# Designing an antibody Fv against a spider DUF19 protein

Target, a DUF19 domain-containing protein from Araneus ventricosus: MVVIYGFSMDPESLNIYYDCYNFGNCVSDGQSHQKLQHCISNVTAQDLEEAYQYVNGGFFKYKSSDEVDAVKEYCSYKGQQKRDAFDETLNGVLSYKMKVCASSQEQDQCTRFKKALNCFFPILEEFHEQGKC

Starting Fv: VH: QVQLQESGPGLVKPSETLSLTCTVSGYSITKSSYWNWIRQPFGKGLEWMGYITSKGRTEFNPSLKNRVTISRDTSKNQFSLKLSSVTAADTAVYYCARSPSRSKFGYWGQGTTVTVSS VL: DIQMTQSPSSLSASVGDRVTITCRASQDIEGLLNWYQQKPGKAPKLLIYYAERLRSGVPSRFSGSGSGTDYTFTISSLQPEDIATYFCQQFFITPTTFGGGTKLEIK

Computed backbone of the complex, before any changes:
Amino acid sequence: MVVIYGFSMDPESLNIYYDCYNFGNCVSDGQSHQKLQHCISNVTAQDLEEAYQYVNGGFFKYKSSDEVDAVKEYCSYKGQQKRDAFDETLNGVLSYKMKVCASSQEQDQCTRFKKALNCFFPILEEFHEQGKC
Amino acid sequence: QVQLQESGPGLVKPSETLSLTCTVSGYSITKSSYWNWIRQPFGKGLEWMGYITSKGRTEFNPSLKNRVTISRDTSKNQFSLKLSSVTAADTAVYYCARSPSRSKFGYWGQGTTVTVSS
Amino acid sequence: DIQMTQSPSSLSASVGDRVTITCRASQDIEGLLNWYQQKPGKAPKLLIYYAERLRSGVPSRFSGSGSGTDYTFTISSLQPEDIATYFCQQFFITPTTFGGGTKLEIK
Repeated sequence: MVVIYGFSMDPESLNIYYDCYNFGNCVSDGQSHQKLQHCISNVTAQDLEEAYQYVNGGFFKYKSSDEVDAVKEYCSYKGQQKRDAFDETLNGVLSYKMKVCASSQEQDQCTRFKKALNCFFPILEEFHEQGKC
Repeated sequence: QVQLQESGPGLVKPSETLSLTCTVSGYSITKSSYWNWIRQPFGKGLEWMGYITSKGRTEFNPSLKNRVTISRDTSKNQFSLKLSSVTAADTAVYYCARSPSRSKFGYWGQGTTVTVSS
Repeated sequence: DIQMTQSPSSLSASVGDRVTITCRASQDIEGLLNWYQQKPGKAPKLLIYYAERLRSGVPSRFSGSGSGTDYTFTISSLQPEDIATYFCQQFFITPTTFGGGTKLEIK
């Protein structure tokens, strides 16, 4: 179960996000994938690399050298390995967001990540409501 | 299309237990969702009372001090509320609501008025 | 618990007016806020989620904005069928909590 400072995710929400992330990024052919990709267009390449290194350094160790290849690596996982990778990566991303939002010198990064997450999570919820996952 | 309907007594005596049932049609209560009870005292705002999930896990508003029980009957596609030791302060309209995610209440019953009076 | 302070508590406006309602949270809720419409004798209806996302089927004259502790709900051109009580709901921390509501009437 993923718990972040001032916000917690219950098991049922984590199941929705896991299933619908897999649909949108590993299975979907077009529009659903594009909706999720649009959410991350609000962050910079440096932001993504820093978040990836943060996750890799303390949460889930991918073999890949960057975040693009890490998504491909993740999508190749099956069963419990994939679930563990998802849960630990999500915890790492949320922890990184908390770190930058606590820093007075990283408030631009904080704003970009908050906006990306508030785009990303409701889209996964919409996929679930539509029955896609 | 998902529909929710509350049922139960409209009058309950002080110190007794309020008991309501929500009947769900068009969607199985065992599918991933949150099945909520929310009440609205007259002239006041809404108060979330708690939920039961599609897997039977419950969470309750701490302000209700363990007076709340939420249960389900999957064979009837129903979930129910019990509120013990009621007082006049528990007089309200009671709603059941479905949330596909943790707290986005997109589907509501009509509401049922419960009056706590001698 | 997070307290949601909603203002004004009541409001009268003419058809065609721009209407603005605000909610202030007792702490940063990071945009995890919804808006509901409740017509007399009816259950609430979800209009806006995640502060700014319009639910499918809701007219485009409704909008939401805000961040941190301060959130705004706007009706760009008031219509007669918009008579209702409007309220916000935070879902950042359990228990989810609601604003006290704004009763909107047409002059």

The site combined two mostly helical stretches. One offered E12, S13 and I16, beside the loop residue D10. The other ran from K114 past N118 and P122 to the acidic E125, E126 and E129, with K97 adding positive charge near K114.

Binder residues carry H: or L: for the heavy or light chain and are numbered sequentially along each; target residues have no prefix. All structures and binding outcomes here were computed, not measured.

## 1. L:E30G/L:Y49W/L:Y50L/L:F92W

L:E30 formed a salt bridge with K97, L:Y49 and L:Y50 lay against P122 while hydrogen-bonding to E126 and E125 respectively, and L:F92 grazed G6 and F7. The candidate was predicted to bind much worse than the starting design. It could not be placed reliably on the target. Losing a charge and two hydroxyls may have mattered, but their effects could not be separated.

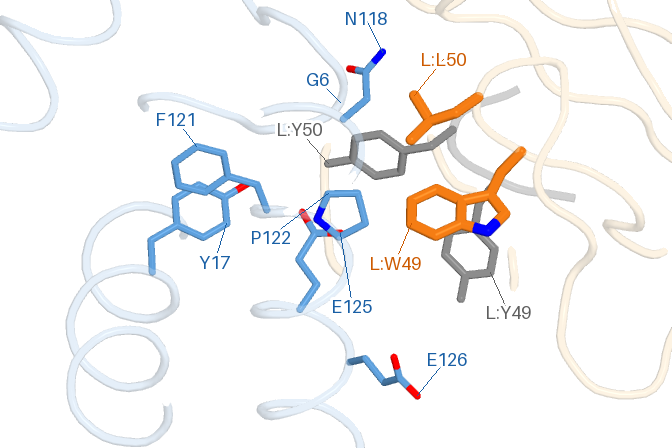
L:Y50L and L:Y49W near P122, E125 and E126, with old side chains gray, new ones orange and target residues blue. These views use one predicted model apiece and draw its polar contacts as dashes; the text follows the consensus of the predictions, so the two can differ.

## 2. H:R102D/L:D28N/L:Y49P/L:F92L

H:R102 skimmed F7 through D10 and S13, L:D28 paired with K114, L:Y49 met P122 and E126, and L:F92 brushed G6 and F7. This was a far poorer predicted binder, with no dependable binding geometry. An acid near D10, a lost salt bridge and a framework proline were all plausible liabilities.

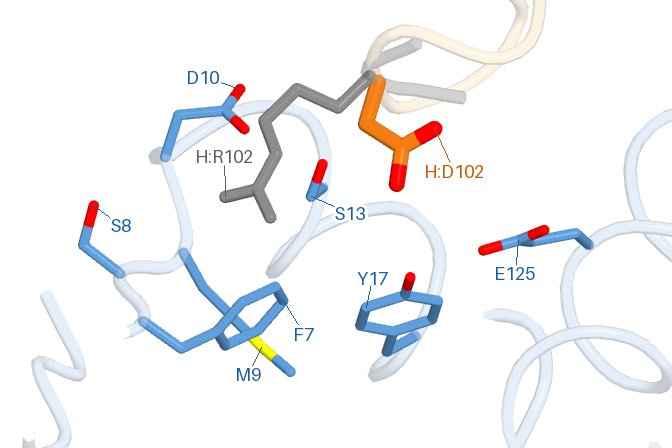
H:R102D, overlaid on the earlier pose, near F7, D10 and S13.

## 3. H:K31N/H:T53S/L:E30D/L:I93S

H:K31 had no stable contact, H:T53 hydrogen-bonded to E12, L:E30 engaged K97, K114 and N118, and L:I93 just reached G6. The mutations were predicted to weaken binding greatly, and the new contacts were uncertain. Even conservative changes remove atoms: aspartate might have fallen short of K97, and serine might have packed less well against E12.

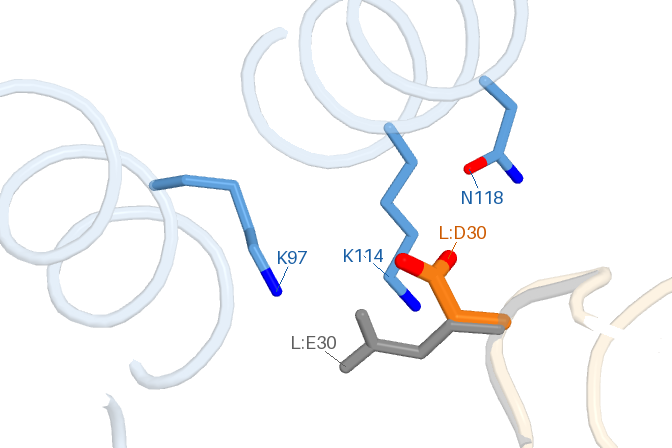
L:E30D, overlaid on the earlier pose, with K97, K114 and N118.

## 4. H:P100A/H:S101K/L:F92N/L:I93N

H:P100 rested against E129 and H:S101 against E125, while both light-chain residues lightly touched G6. The candidate was expected to be a much weaker binder, and no clear arrangement emerged. Lysine near E125 looked complementary in charge, but its bulk, or any of the other mutations, may have outweighed that attraction.

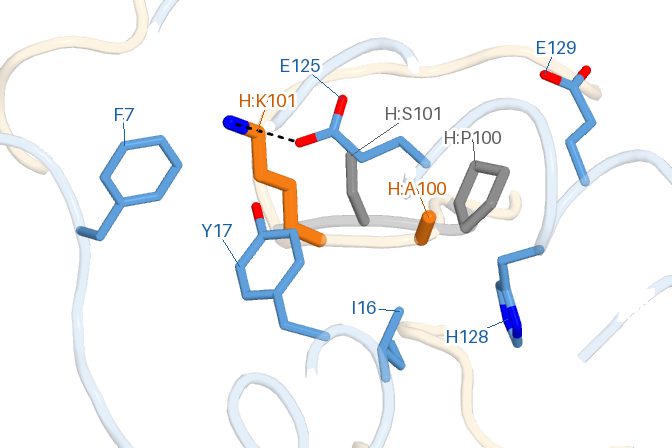
H:S101K and H:P100A near I16, E125, H128 and E129.

## 5. H:R102K/L:D28Q/L:R53M/L:I93T

L:D28 formed the K114 salt bridge and L:R53 leaned on P122; H:R102 and L:I93 made glancing contacts around D10 and G6 respectively. This combination was predicted to bind far more weakly. Its placement was unresolved, so neutralizing the partner of K114 was only one possible cause.

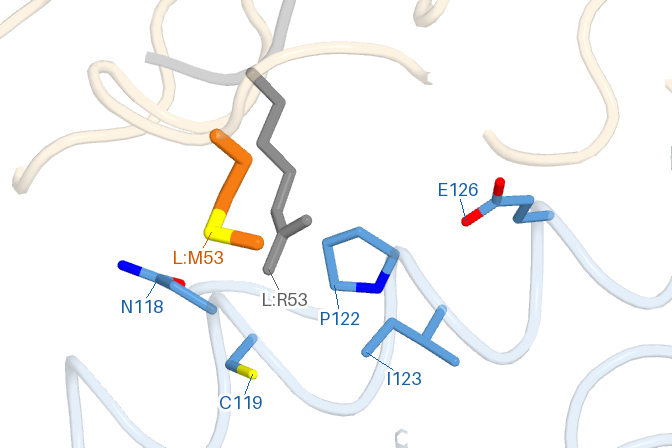
L:R53M beside N118, P122 and E126.

## 6. H:Y51H/H:R57I/L:R53Y/L:F91P

H:R57 formed salt bridges with D10 and E12, and L:R53 contacted P122. Neither H:Y51 nor L:F91 touched the target consistently. The result was a much poorer predicted binder without a trustworthy pose. Aromatic residues can support binding loops without meeting the target, so replacing these two may have altered loop shape.

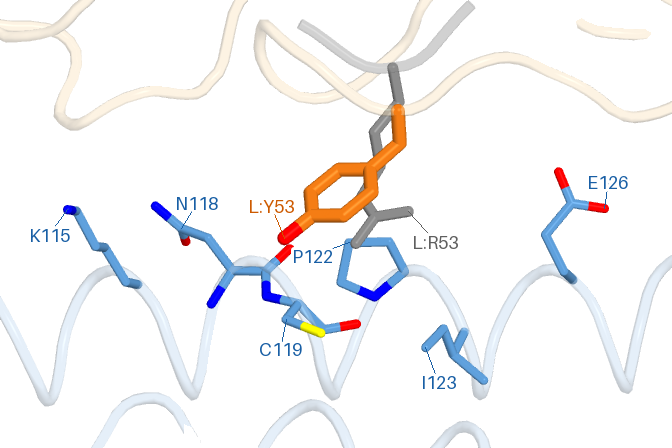
L:R53Y beside N118, C119 and P122.

## 7. L:I93L

L:I93 made only marginal contact with G6. Exchanging it for its isomer leucine was predicted to weaken binding sharply. No reliable complex emerged, and the original contacts did not explain so large an effect.

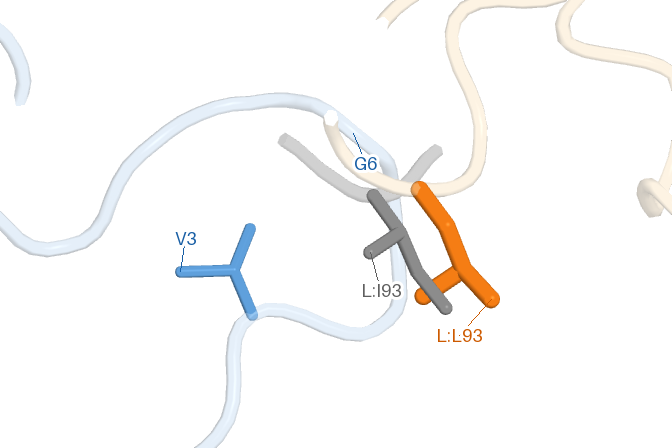
L:I93L near V3 and G6.

## 8. H:P100I/L:E30G/L:L32D/L:Y50N

H:P100 touched E129, L:E30 paired with K97, L:L32 sat against F7, and L:Y50 covered N118, P122 and E125. The candidate was predicted to bind much worse, in an uncertain orientation. Placing a charge beside hydrophobic F7 while removing a salt bridge and an aromatic ring offered several possible explanations.

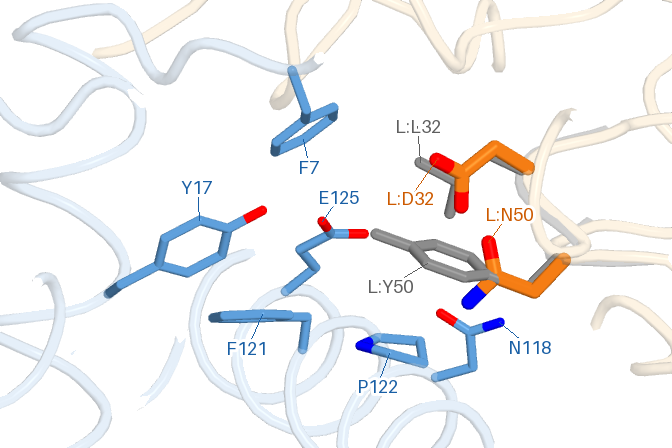
L:Y50N and L:L32D, overlaid on the earlier pose, near F7, P122 and E125.

## 9. L:Y50G

L:Y50 lay across N118, P122 and E125 and hydrogen-bonded to E125. With glycine there, the Fv was expected to be a far weaker binder. Its contacts could not be established, but glycine offered neither a ring to cover the helix nor a hydroxyl for the acid, and probably loosened the loop. The starting Fv remained the best design so far.

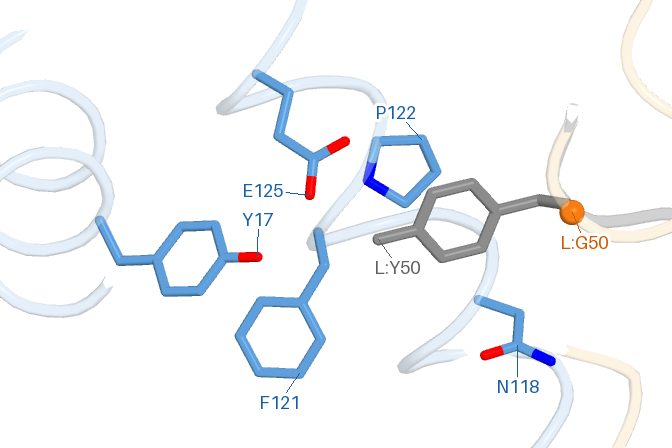
L:Y50G, overlaid on the earlier pose, with N118, P122 and E125.

## 10. H:P100V/H:K104R/L:R53Y/L:I93S

H:P100 contacted E129, H:K104 bridged to E125 and E129, L:R53 rested on P122, and L:I93 grazed G6. This candidate was predicted to bind more tightly and became the best design so far, carrying all four mutations forward.

H:V100 packed against I16, E125, H128 and E129. H:R104 kept both salt bridges, L:Y53 still covered P122, and L:S93 had no persistent contact. Elsewhere, H:S32 gained packing against I16, and H:R57 against D10. Branched valine may have filled the space between the helices better, although no mutation could be credited individually. L:R53Y and L:I93S had both appeared in poorer predicted binders, showing how little a combination reveals about each member.

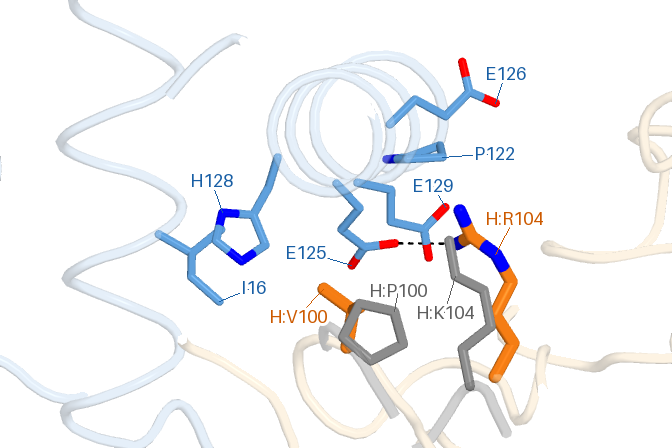
H:P100V and H:K104R among I16, E125, H128 and E129.

## 11. L:Y53E

The newly introduced L:Y53 lay against P122. Glutamate made the Fv a much poorer predicted binder than candidate 10, with no settled pose. Arginine, tolerated in the starting design, and tyrosine both offered broad packing surfaces. Glutamate probably offered less, and brought negative charge toward an acidic helix.

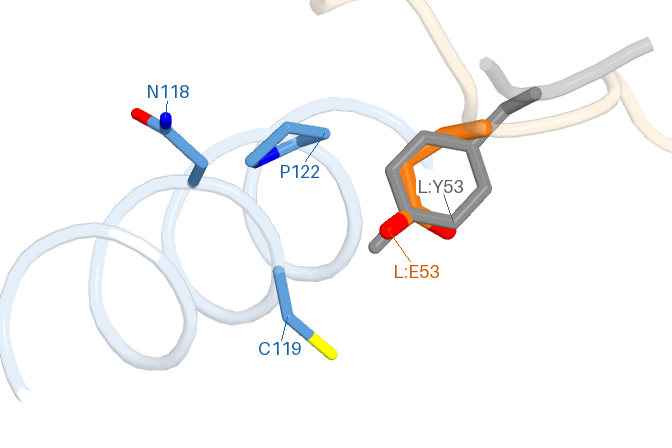
L:Y53E beside N118, C119 and P122.

## 12. H:S32E/H:T53V/H:R57H/L:E30Y

H:S32 touched I16 and made a backbone hydrogen bond to H128, H:T53 hydrogen-bonded to E12, H:R57 paired with D10 and E12, and L:E30 paired with K97. The set was predicted to weaken binding severely, leaving the geometry undetermined. Possible causes included an extra acid near an acidic surface and the loss of polar partners for E12 and K97.

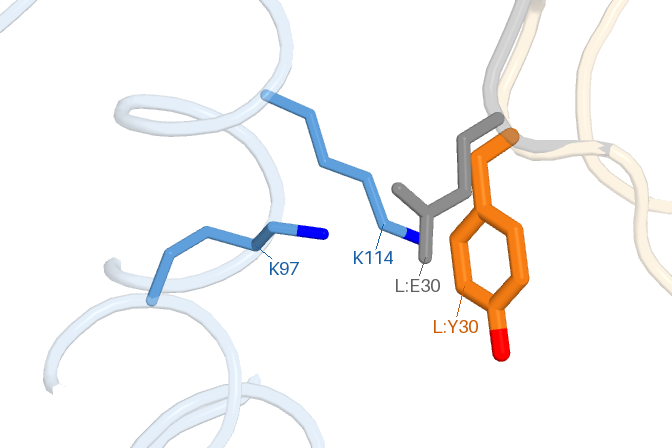
L:E30Y, overlaid on the earlier pose, near K97 and K114.

## 13. H:R57Y

H:R57 packed against D10 and formed salt bridges with D10 and E12. The candidate was predicted to bind about as well as candidate 10, and the mutation was not kept. H:Y57 made no lasting contact, but H:S54 gained a hydrogen bond to E12. That bond may have compensated, or the salt bridges may have contributed little, as is common when they are exposed to water.

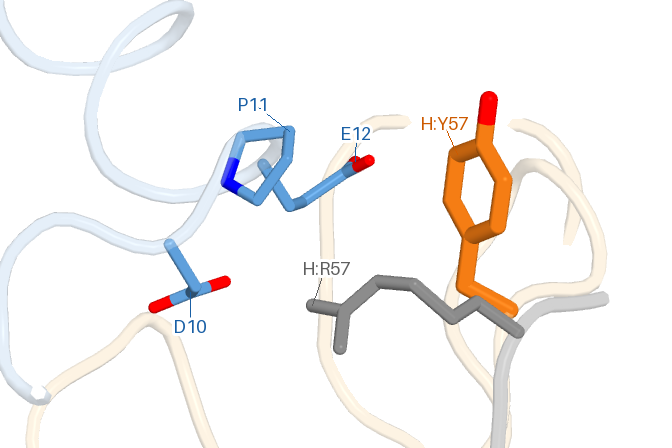
H:R57Y near D10, P11 and E12.

## 14. H:S101A

H:S101 sat against E125. The alanine variant was predicted to bind better and replaced candidate 10 as the best design so far. H:A101 only brushed S13, Y17 and E125, so added contact did not explain the gain. The serine had shown no hydrogen bond to the target, and removing its hydroxyl may have reduced the cost of shedding water.

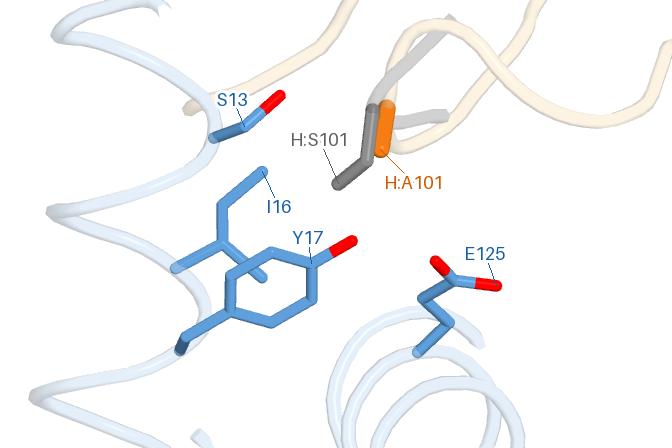
H:S101A among S13, I16, Y17 and E125.

## 15. H:R104W

H:R104 formed salt bridges with E125 and E129. With tryptophan, the Fv was predicted to bind far more weakly than candidate 14. H:W104 packed against both acids and hydrogen-bonded to E125. E129 also gained packing from H:Y107 and a salt bridge from L:R55, while L:Y53 lost a hydrogen bond to the N118 backbone. The new contacts apparently could not replace a positive charge between two glutamates.

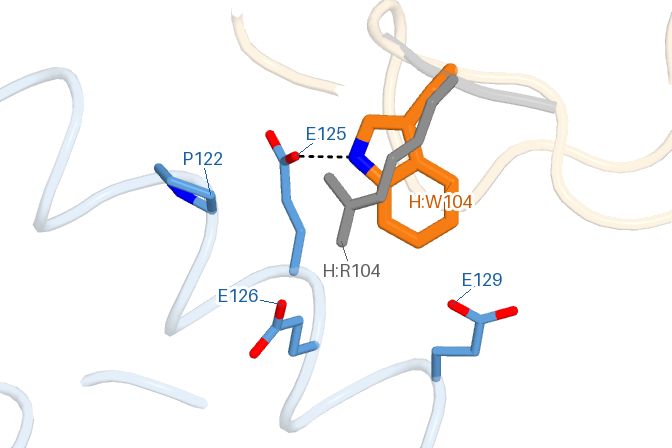
H:R104W near P122, E125, E126 and E129.

## What the target wants from a binder

Candidate 14 was the best overall and a far better predicted binder than the start. It carried H:P100V/H:S101A/H:K104R/L:R53Y/L:I93S.

Final Fv: VH: QVQLQESGPGLVKPSETLSLTCTVSGYSITKSSYWNWIRQPFGKGLEWMGYITSKGRTEFNPSLKNRVTISRDTSKNQFSLKLSSVTAADTAVYYCARSVARSRFGYWGQGTTVTVSS VL: DIQMTQSPSSLSASVGDRVTITCRASQDIEGLLNWYQQKPGKAPKLLIYYAEYLRSGVPSRFSGSGSGTDYTFTISSLQPEDIATYFCQQFFSTPTTFGGGTKLEIK

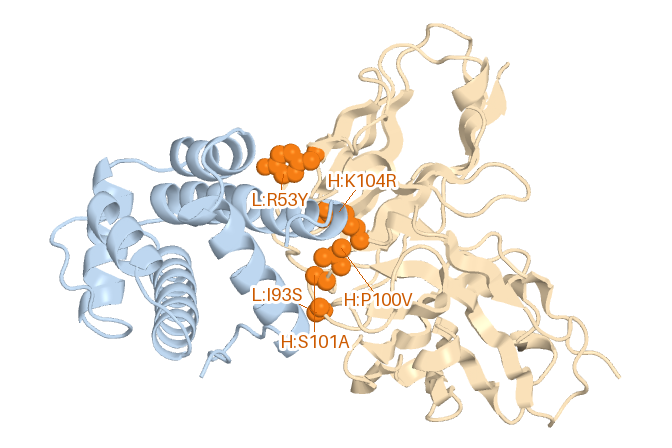
The final complex, with the target pale blue, the binder pale orange and side chains that differ from the start as orange spheres.

The predictions favored a positive side chain at H:104, facing E125 and E129, and a small nonpolar one at H:101. They also favored tyrosines at L:50 and L:53 over the helix around P122, alongside L:Y49. Valine suited H:100, reaching I16 and H128, although it was tested only in combination.

The final modelled interface also included hydrogen bonds from H:Y34 to D10 and S13, H:T53 to E12, and H:S103 to E125. The acids L:D28 and L:E30 paired with K114 and K97; neither was mutated alone, but every candidate that changed one was predicted to bind much worse. By contrast, H:R57 could give way to tyrosine with little predicted effect.

The predictions argued against removing the ring at L:50, placing an acid at L:53, trading the charge at H:104 for aromatic bulk and, for unexplained reasons, putting leucine at L:93.